Researcher: The target is a cupin domain-containing protein from Alphaproteobacteria, possibly one domain of a longer chain: MGGKKLLIVALAAPALFATVTTRAQDNAVHGVARVVLGAALPAAAPGQELSLRRVTFAPKASIPGEVHPGMQVVSVVSGHLGLQVLGGVALVRRVQPDGSMGPQQEVHAGPTALLLNPGDTVVEMETLVLHPFNPDSQPLVVLAASLLQIGKPQSIAIQQPVVIR
The starting binder is a nanobody, numbered straight along its chain: EVQLVESGGGLVQPGGSLRLSCAASGFTFSDYYMAWFRQAPGKEREFVAESDTSGILEYGASVVGRFTMSRDDSKNTVYLQMNSLRAEDTAVYYCAASRGSSLTLRPDYWGQGTLVTVSS

Structure prediction before any mutation:
């Protein structure tokens, strides 16, 4: 269904502080919690920050669309990760029945979401625009290892939050 | 001129609660990540919590489940609700603002801090 509600807040310079006090509330993402497990400034990658996060999506929670200023590697810990690529390329590997990792697969933008199982991984390239979501009625937990540009927004919501049923 | 003014610190018993506030001025509040850091005596400054410009919250592992951050763009203010306080939460708490994430202590602006003491 094409009910796109891209809320871009672009404002002219004069009198901005008075007219925009509630803008961030319209773009709020609900049901997603992030916990920093570690972070450091690597000498081998000046200007970038290495971090590890545990991210929990409540049942049916989603991030409508996001872009990162760098790369991430995500591993599904529990639950199932719904993933739609909106732009760019994601690199996916699936855990095989014998516990080994399958071949790397490129996933390009399209209307269809993938469902990733515990142990599956995604490498999120720098230009990736993605829509991650929890399709289940149980919590989704992922680990995200990130190498991101310092001082840039970690992610940018492109659309209003969407509840997936 | 940018100002970040923390308030609400004080002495509290273990298991108690406090709510910190940080009033911000001198910049376009809605364009900034807002964060809380803390520094205990003899220790490095530590990330506590952060809100990006879309309201997504992020917490340090030592406080998750006990502390809750919120921001009110209409009042240019962030809050830190601290519950189930422990002796190791004793620190000076700093409000911070930046154009991006500040997990590694790289915010653009710092407040002067407010002292929280949890006596055991």
């Amino acid at each position: 269904m094409g009910g796109k509600k891209l809320l871009i807040v672009a404002l002219a310079a004069p009198a901005l502080f008075a007219t925009v006090t509630t803008r961030a509330q319209d773009n709020a993402v609900h049901g997603v919690a992030r916990v920093v497990l570690g972070a450091a400034l690597p000498a081998a990658a000046p200007g970038q920050e290495l971090s590890l996060r545990r991210v929990t999506f409540a049942p049916k929670a989603s991030i409508p669309g996001e872009v990162h200023p760098g790369m991430q590697v995500v591993s599904v810990v529990s639950g199932h990760l719904g993933l739609q690529v909106l732009g760019g390329v994601a690199l996916v590997r699936r855990v095989q029945p014998d516990g080994s990792m399958g071949p790397q697969q490129e996933v390009h933008a399209g209307p269809t979401a993938l469902l990733l199982n515990p142990g599956d991984t995604v490498v999120e390239m720098e230009t990736l625009v993605l829509h991650p979501f929890n399709p289940d009625s149980q919590p989704l937990v992922v680990l995200a290892a990130s190498l991101l540009q310092i001082g840039k927004p970690q992610s940018i919501a492109i659309q209003q939050p969407v509840v997936i049923r | 001129e940018v100002q970040l003014v923390e308030s609400g610190g004080g002495l509290v018993q273990p298991g108690g609660s406090l709510r910190l506030s940080c009033a911000a001025s001198g910049f376009t509040f809605s364009d900034y990540y807002m964060a809380w850091f803390r520094q205990a005596p003899g220790k490095e400054r530590e990330f506590v919590a952060e809100s990006d410009t879309s309201g997504i919250l992020e917490y340090g592992a030592s406080v998750v489940g006990r502390f809750t951050m919120s921001r009110d763009d209409s009042k240019n203010t962030v809050y830190l609700q601290m519950n189930s306080l422990r002796a190791e939460d004793t620190a000076v708490y700093y409000c911070a603002a930046s154009r991006g994430s500040s997990l590694t202590l790289r915010p653009d602006y710092w407040g002067q801090g407010t002292l929280v003491t949890v006596s055991s």
How does it sit?

Modeller: On a patch of strands running through the target's Arg34, Val35, Val36, Ala39, Ala40, Glu49 and Arg53, and on a loop from Ile150 to Ser155. The binder's Tyr33 (CDR1) rests on the target's Pro153, and its side chain hydrogen-bonds to the backbone of Gln154. In CDR2, Glu58 forms a salt bridge with the target's Arg53, and the backbone of Tyr59 pairs with Arg34 and Val36. In CDR3, Leu103 and Thr104 cover Val36, Ala39, Ala40, Leu41 and Glu49, while Arg106 lies against Ile150. All of this is computed: a structure prediction model supplies the poses, and its scoring of the interface supplies every verdict on binding. Nothing has been measured.

Researcher: Is binding to the target worse or better with G100S?

Modeller: Worse, by prediction, so the template stays as it is. The binder's Gly100, in CDR3, only grazes the target's Gly151, Lys152 and Pro153. With serine there, the model no longer settles on a placement it trusts. Glycine is unusually flexible, so a side chain may restrict this loop.

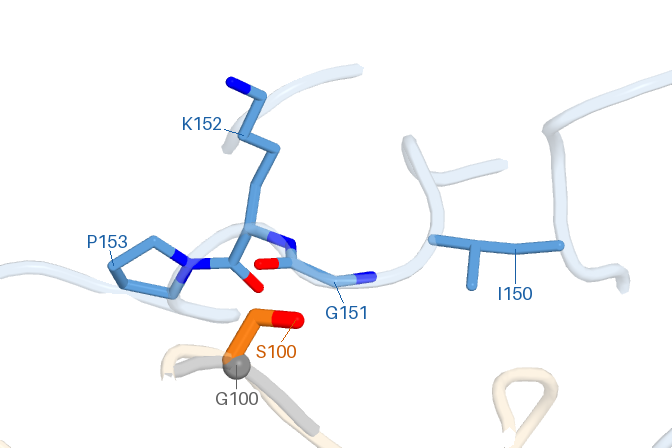
G100S in the binder, with the target's Ile150, Gly151, Lys152 and Pro153; the old side chain is gray, the new one orange and the target blue. Dashes in these pictures mark polar contacts in a single prediction; some don't hold up in repeat predictions, and the text doesn't count them.

Researcher: Gain, loss or no change from L103N plus R106Y?

Modeller: A predicted loss; the template is kept. Leu103 sits against the target's Val36, Ala39 and Glu49, and Arg106 against Ile150. The variant has no reliable pose, so neither new contact can be read. Polar asparagine probably suits the greasy Val36 and Ala39 less well than leucine, but the pair doesn't show which substitution costs more.

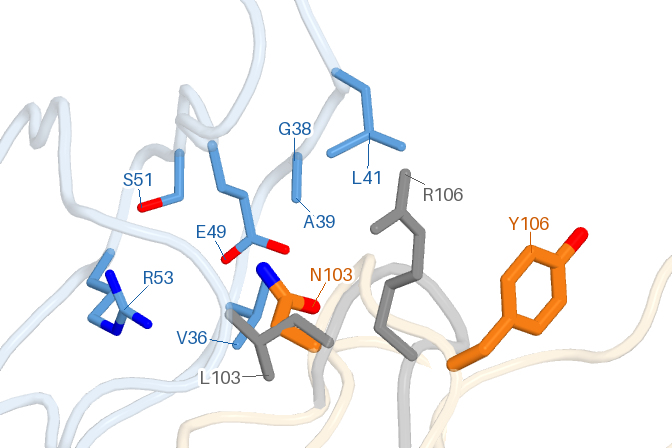
L103N and R106Y in the binder, near the target's Val36, Gly38, Ala39, Leu41, Glu49, Ser51 and Arg53.

Researcher: Would you be able to tell me whether D31Y, Y59D and R106F together damage the interface?

Modeller: Yes, severely: predicted binding is far worse, and the template stands. Asp31 has no steady contact with the target to lose. Tyr59 pairs with the target's Arg34 and Val36 through its backbone, and Arg106 touches Ile150. The variant's placement is uncertain, and those contacts don't explain so large a drop or say which substitution drives it.

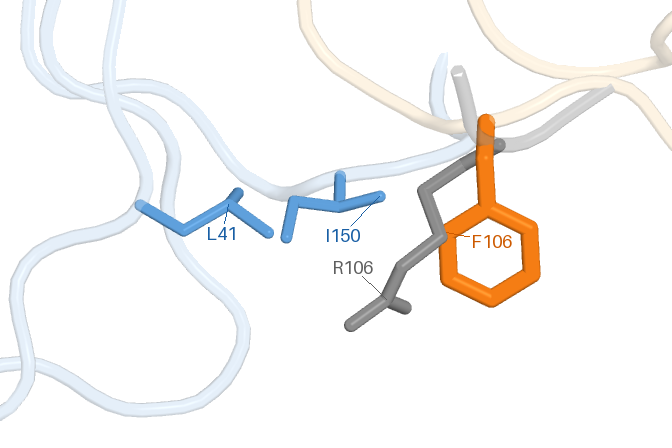
R106F in the binder, near the target's Leu41 and Ile150.

Researcher: Is binding worse or better with Y33F?

Modeller: Better, by prediction, and this variant becomes the template. Tyr33 gives up its contact with the target's Pro153 and its hydrogen bond to the backbone of Gln154; Phe33 lies against Gly151 instead, in a different overall pose. Without the hydroxyl, the ring no longer needs a polar partner, which may let the binder settle differently.

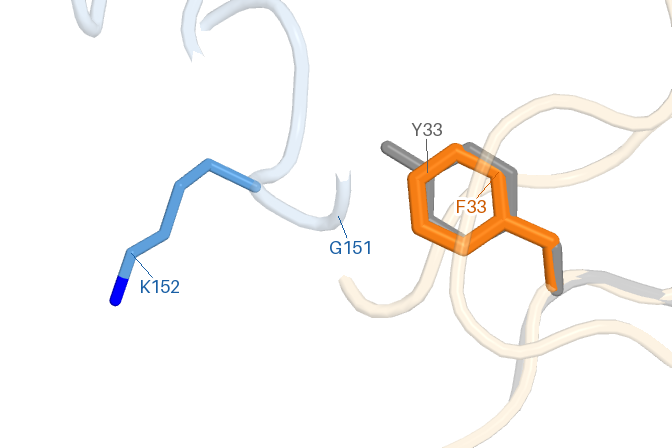
Y33F in the binder, near the target's Gly151 and Lys152.

Researcher: Gain, loss or no change from F33Y with I56L?

Modeller: Loss, the model predicts, so Phe33 and Ile56 remain. Tyr33 regains Pro153 and hydrogen-bonds to the backbone of the target's Lys152 and Gln154. Ile56 touched Arg34, Gln154 and Ser155, but Leu56 keeps only Arg34. The pose shifts, and the binder's Leu105 leaves Ile150. The extra hydrogen bonding apparently doesn't repay those losses, though the two substitutions can't be separated.

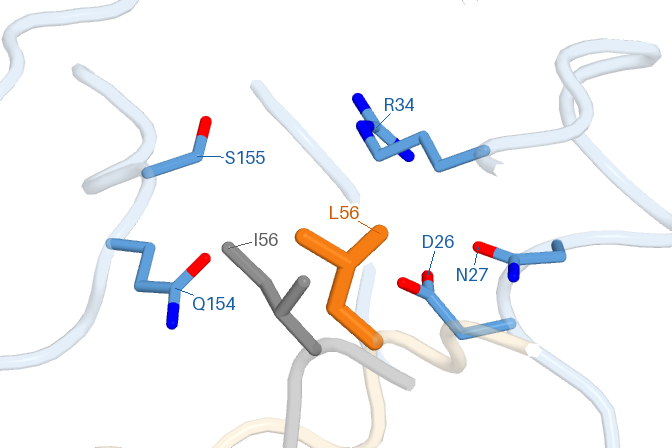
I56L in the binder, near the target's Asp26, Asn27, Arg34, Gln154 and Ser155.

Researcher: Would you be able to tell me whether F33Y, L57T and T104S damage the interface?

Modeller: Yes, predicted binding suffers heavily, and the template is unchanged. Thr104 nestles against the target's Ala39, Ala40, Leu41 and Glu49, with a side-chain hydrogen bond to Glu49. Leu57 has only slight contact with Asn27 and Arg34. Serine keeps threonine's hydroxyl but loses its methyl, perhaps weakening the fit against the alanines. With no dependable pose and three substitutions, the blame stays shared.

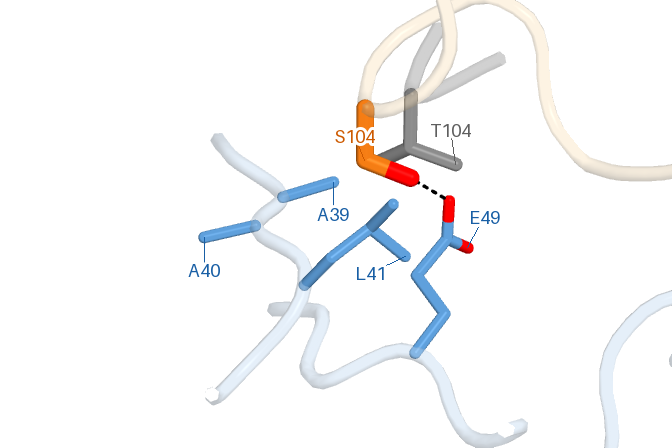
T104S in the binder, near the target's Ala39, Ala40, Leu41 and Glu49.

Researcher: Is binding worse or better with Y59K and R99F?

Modeller: Far worse, by prediction; the template holds. In this pose Tyr59 also touches the target's Asn27 and hydrogen-bonds to it through its side chain, besides the backbone pairing with Arg34 and Val36. Lysine swaps the aromatic ring for a positive charge near Arg34, a likely handicap. Arg99 only skims Gly151, but its share of the loss is unknown, and the variant has no firm pose.

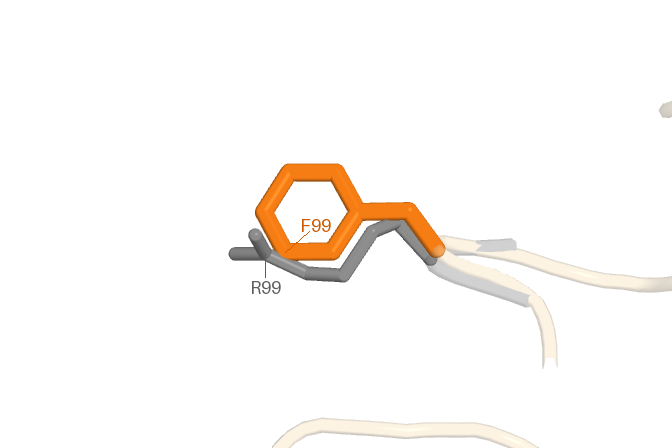
R99F in the binder, with no target residue close enough to be drawn.

Researcher: Gain, loss or no change from T53V with S54T?

Modeller: A predicted loss, so the template stays. Val53 now rests on the target's Pro153, which Thr53 only brushed. Thr54 keeps Ser54's contact with Pro153 and adds backbone pairing with Ala24, and Glu58 gains contact with Gln154. Against that, the pose shifts and the binder's Phe47 leaves Val36. The contacts alone don't make clear why the balance is unfavorable.

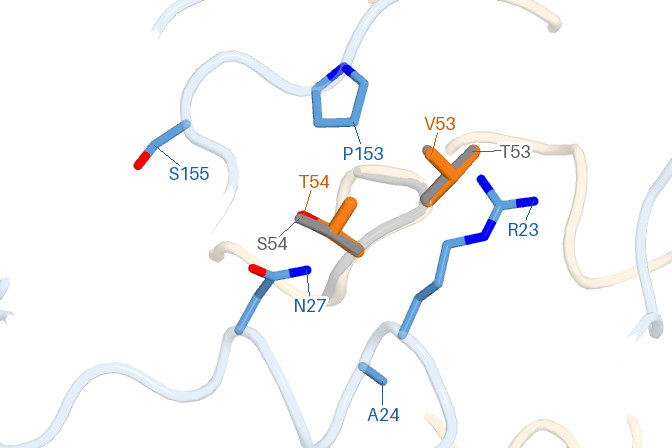
S54T and T53V in the binder, near the target's Arg23, Ala24, Asn27, Pro153 and Ser155.

Researcher: Would you be able to tell me whether Y59F and G100F damage the interface?

Modeller: Yes, expected binding drops a long way, and the template is retained. Phenylalanine keeps the ring of Tyr59 but has no hydroxyl, so it can't make the side-chain hydrogen bond to the target's Asn27. Gly100, barely in reach of Gly151, takes on a bulky ring at the same time. Either could contribute; the model finds no convincing pose.

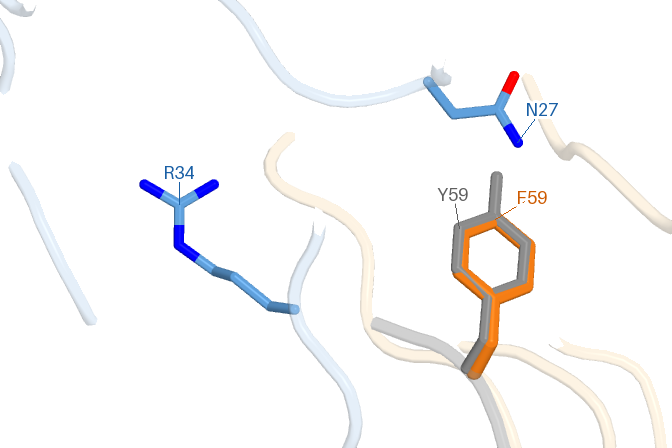
Y59F in the binder, near the target's Asn27 and Arg34.

Researcher: Is binding worse or better with E58Y and T104G?

Modeller: Far worse, by prediction, and not carried forward. Glu58 touches the target's Val36, forms a salt bridge with Arg53 and hydrogen-bonds to Gln154. Tyrosine has no negative charge to offer Arg53. Glycine also removes the side chain with which Thr104 covers Ala39, Ala40 and Leu41 and hydrogen-bonds to Glu49. Both changes plausibly hurt, but the variant's pose is too uncertain to apportion the damage.

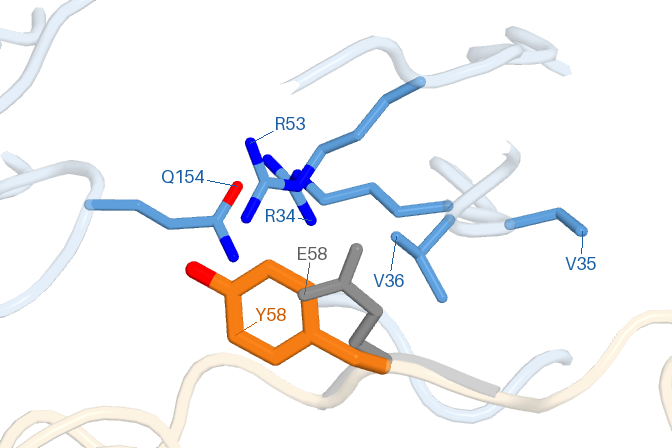
E58Y in the binder, near the target's Arg34, Val35, Val36, Arg53 and Gln154.

Researcher: Gain, loss or no change from S54H with L57N?

Modeller: Loss, in the model's estimate; the template remains. His54 keeps Pro153 and reaches the target's Ile156 as well, while Asn57 loses Leu57's faint contact with Asn27 and just grazes Arg34. The pose shifts. A larger side chain at 54 finds more to touch, yet that isn't enough here, and the contacts don't say why.

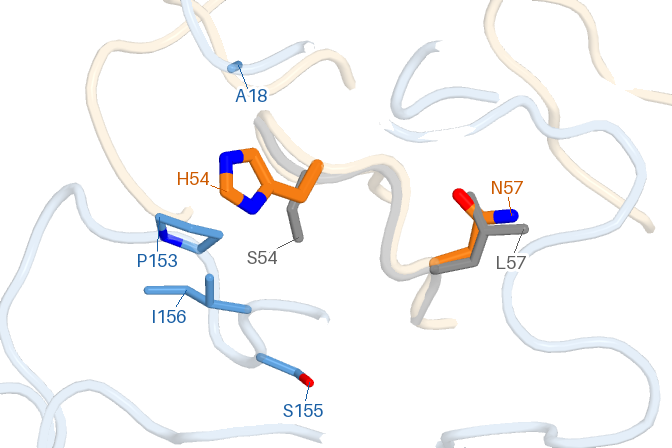
S54H and L57N in the binder, near the target's Ala18, Pro153, Ser155 and Ile156.

Researcher: Would you be able to tell me whether S54G and L105G damage the interface?

Modeller: No, they likely benefit it: predicted binding is far better, and this variant becomes the template. Gly54 only grazes the target's Ala24, Gln25 and Pro153, and Gly105 gives up Leu105's contact with Ile150. Elsewhere, Ser101 gains a hydrogen bond to Glu49 and backbone pairing with Ile150, and Leu103 gains Ala39, while Thr104 lets go of Glu49. Glycine's flexibility may allow this rearrangement, but the two substitutions aren't tested apart.

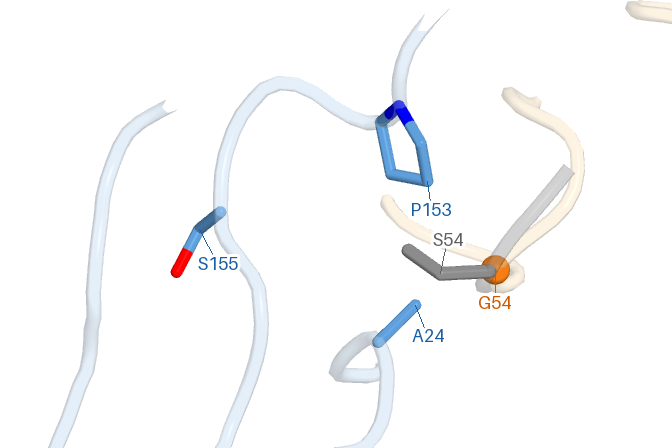
S54G in the binder, near the target's Ala24, Pro153 and Ser155.

Researcher: Is binding worse or better with F33Y and L103R?

Modeller: Worse, by prediction, so the template stays. Arg103 forms a salt bridge with the target's Glu49, but sits near the like charge of Arg53 and loses Leu103's contact with Ala39. Tyr33 returns to Pro153 and the backbone of Gln154. As the pose shifts, Asp52 loses its contacts with those same two residues, and Phe47 leaves Val36. The new salt bridge apparently doesn't compensate.

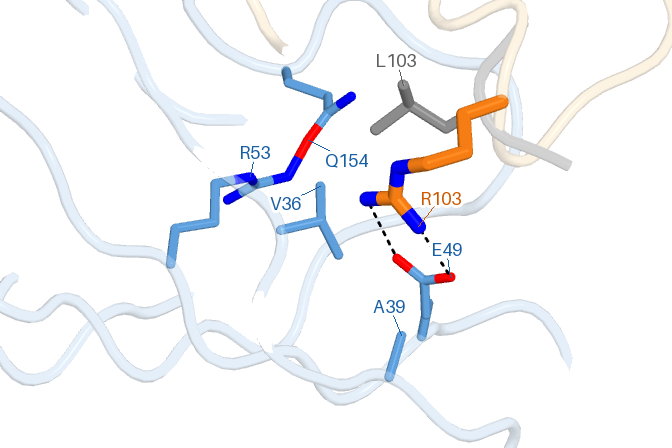
L103R in the binder, near the target's Val36, Ala39, Glu49, Arg53 and Gln154.

Researcher: Gain, loss or no change from F33Y with S101K?

Modeller: A predicted loss, and the template is kept. Ser101's hydrogen bond to the target's Glu49 and its backbone pairing with Ile150 both go. Lys101 lies against Arg53 instead, where two positive charges should repel. Tyr33 barely meets Gln154, and Asp52 again loses Pro153 and Gln154. New backbone hydrogen bonds from Leu103 and Thr104 to Glu49 don't rescue the prediction.

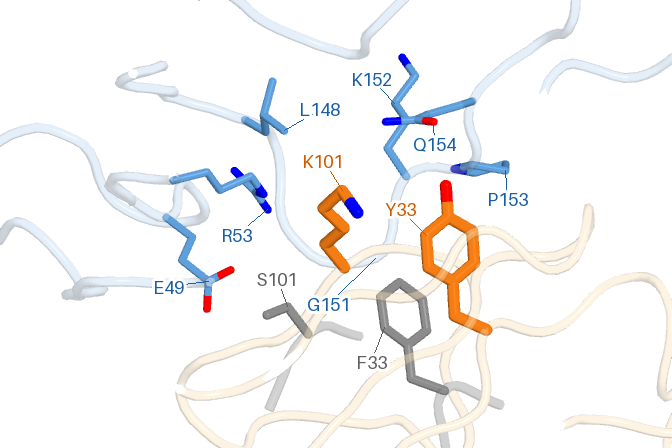
S101K and F33Y in the binder, near the target's Glu49, Arg53, Leu148, Gly151, Lys152, Pro153 and Gln154.

Researcher: Would you be able to tell me whether G100E alone damages the interface?

Modeller: Yes, predicted binding falls far, and Gly100 stays in the template. It makes only light contact with the target's Ile150 and Gly151, and the model can't place the glutamate variant with confidence. As with serine, the loss of glycine's flexibility is a possible cause.

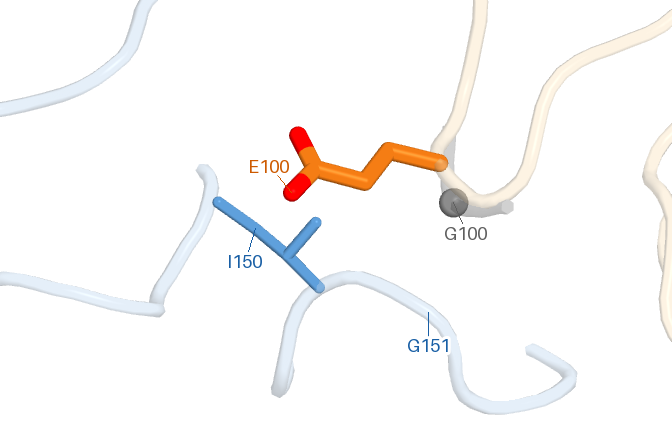
G100E in the binder, near the target's Ile150 and Gly151.

Researcher: Is binding worse or better with L57Y?

Modeller: Far worse, by prediction; the template keeps Leu57. Its backbone hydrogen-bonds to the target's Asn27, and Tyr57 has no steady contact at all. Thr104 regains Glu49, but Phe47 leaves Val36, Ser101 loses its pairing with Ile150, and Leu103 leaves Glu49. This is a single substitution, so the effect belongs to it; the larger tyrosine probably fits poorly.

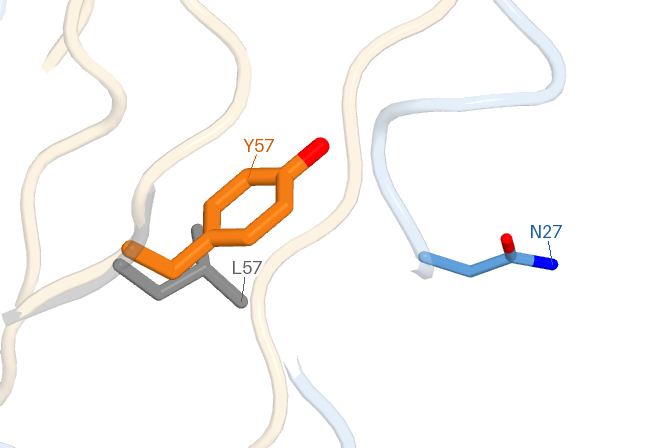
L57Y in the binder, near the target's Asn27.

Researcher: Gain, loss or no change from S98G, G100E and P107A together?

Modeller: A predicted gain, and this becomes the template. Glu100 now rests on the target's Ile150, and Arg106 reaches Leu41. Positions 98 and 107 have no steady contact before or after. G100E alone is predicted far worse on the same template, so the benefit depends on one or both companions. Glycine at 98 and the loss of rigid proline at 107 may give the loop the freedom to accept glutamate.

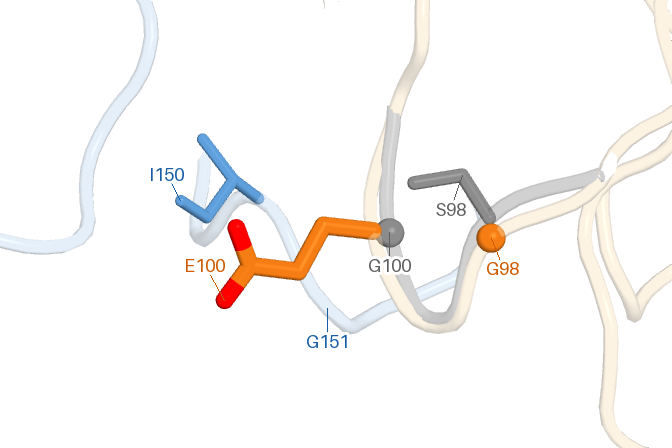
G100E and S98G in the binder, near the target's Ile150 and Gly151.

Researcher: Would you be able to tell me whether T53P, L103I and T104L damage the interface?

Modeller: Yes, predicted binding suffers greatly, and the template stands. Oddly, all three positions keep their target contacts: Ile103 on Val36, Ala39 and Glu49, Leu104 on Ala39, Ala40 and Leu41, and Pro53 just grazing Pro153. But the pose shifts, and Ser101 loses both its hydrogen bond to Glu49 and its pairing with Ile150. The changed side-chain shapes may cause that shift, though no single one can be blamed.

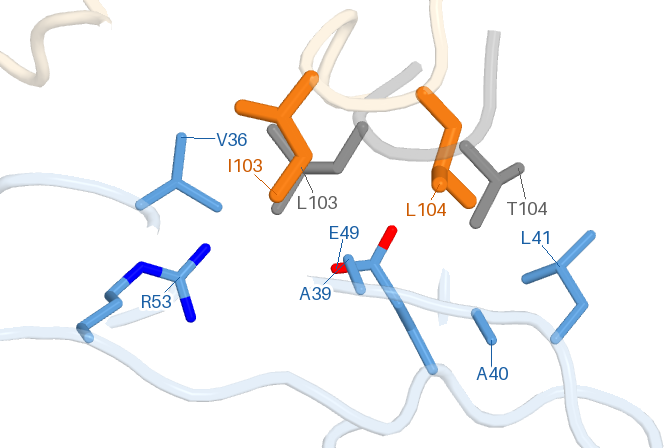
T104L and L103I in the binder, near the target's Val36, Ala39, Ala40, Leu41, Glu49 and Arg53.

Researcher: Which design is best overall, then?

Modeller: The template with Y33F, S54G, S98G, G100E, L105G and P107A, predicted far better than the start, with a confident modelled interface: EVQLVESGGGLVQPGGSLRLSCAASGFTFSDYFMAWFRQAPGKEREFVAESDTGGILEYGASVVGRFTMSRDDSKNTVYLQMNSLRAEDTAVYYCAAGRESSLTGRADYWGQGTLVTVSS

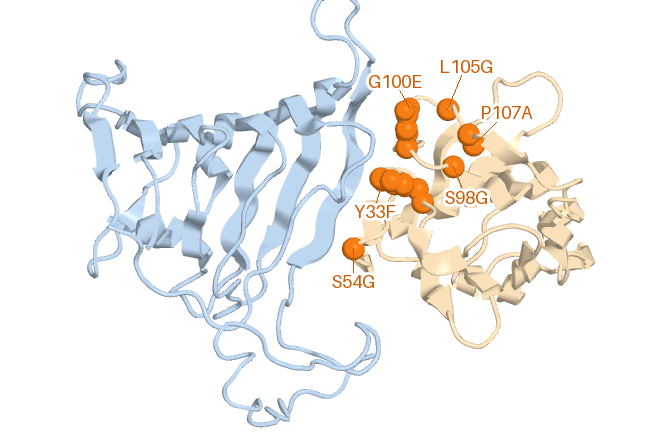
The whole final complex, target pale blue and binder pale orange, with the side chains that differ from the start as orange spheres.

Researcher: So what does this target want from a binder?

Modeller: The predictions favor a negative side chain at 58, where Glu58 meets the target's Arg53, and a greasy one at 103 against Val36 and Ala39. They favor threonine at 104 beside the alanines and Leu41, and small, polar Ser101 near Glu49. Tyr59 is best left alone: every variant that changes it is predicted far worse, though always alongside other substitutions. Leu57 is also worth keeping, since tyrosine alone is costly there.

Phenylalanine is favored at 33; each return to tyrosine does worse, but never on its own. Glycines at 54 and 105 come as a helpful pair, not as separate lessons. At 100, keep glycine unless the loop changes too: glutamate is favored only with S98G and P107A. Avoid adding positive charge near Arg53, and don't judge a variant by its new contacts alone, because several gain contacts and are still predicted to bind worse.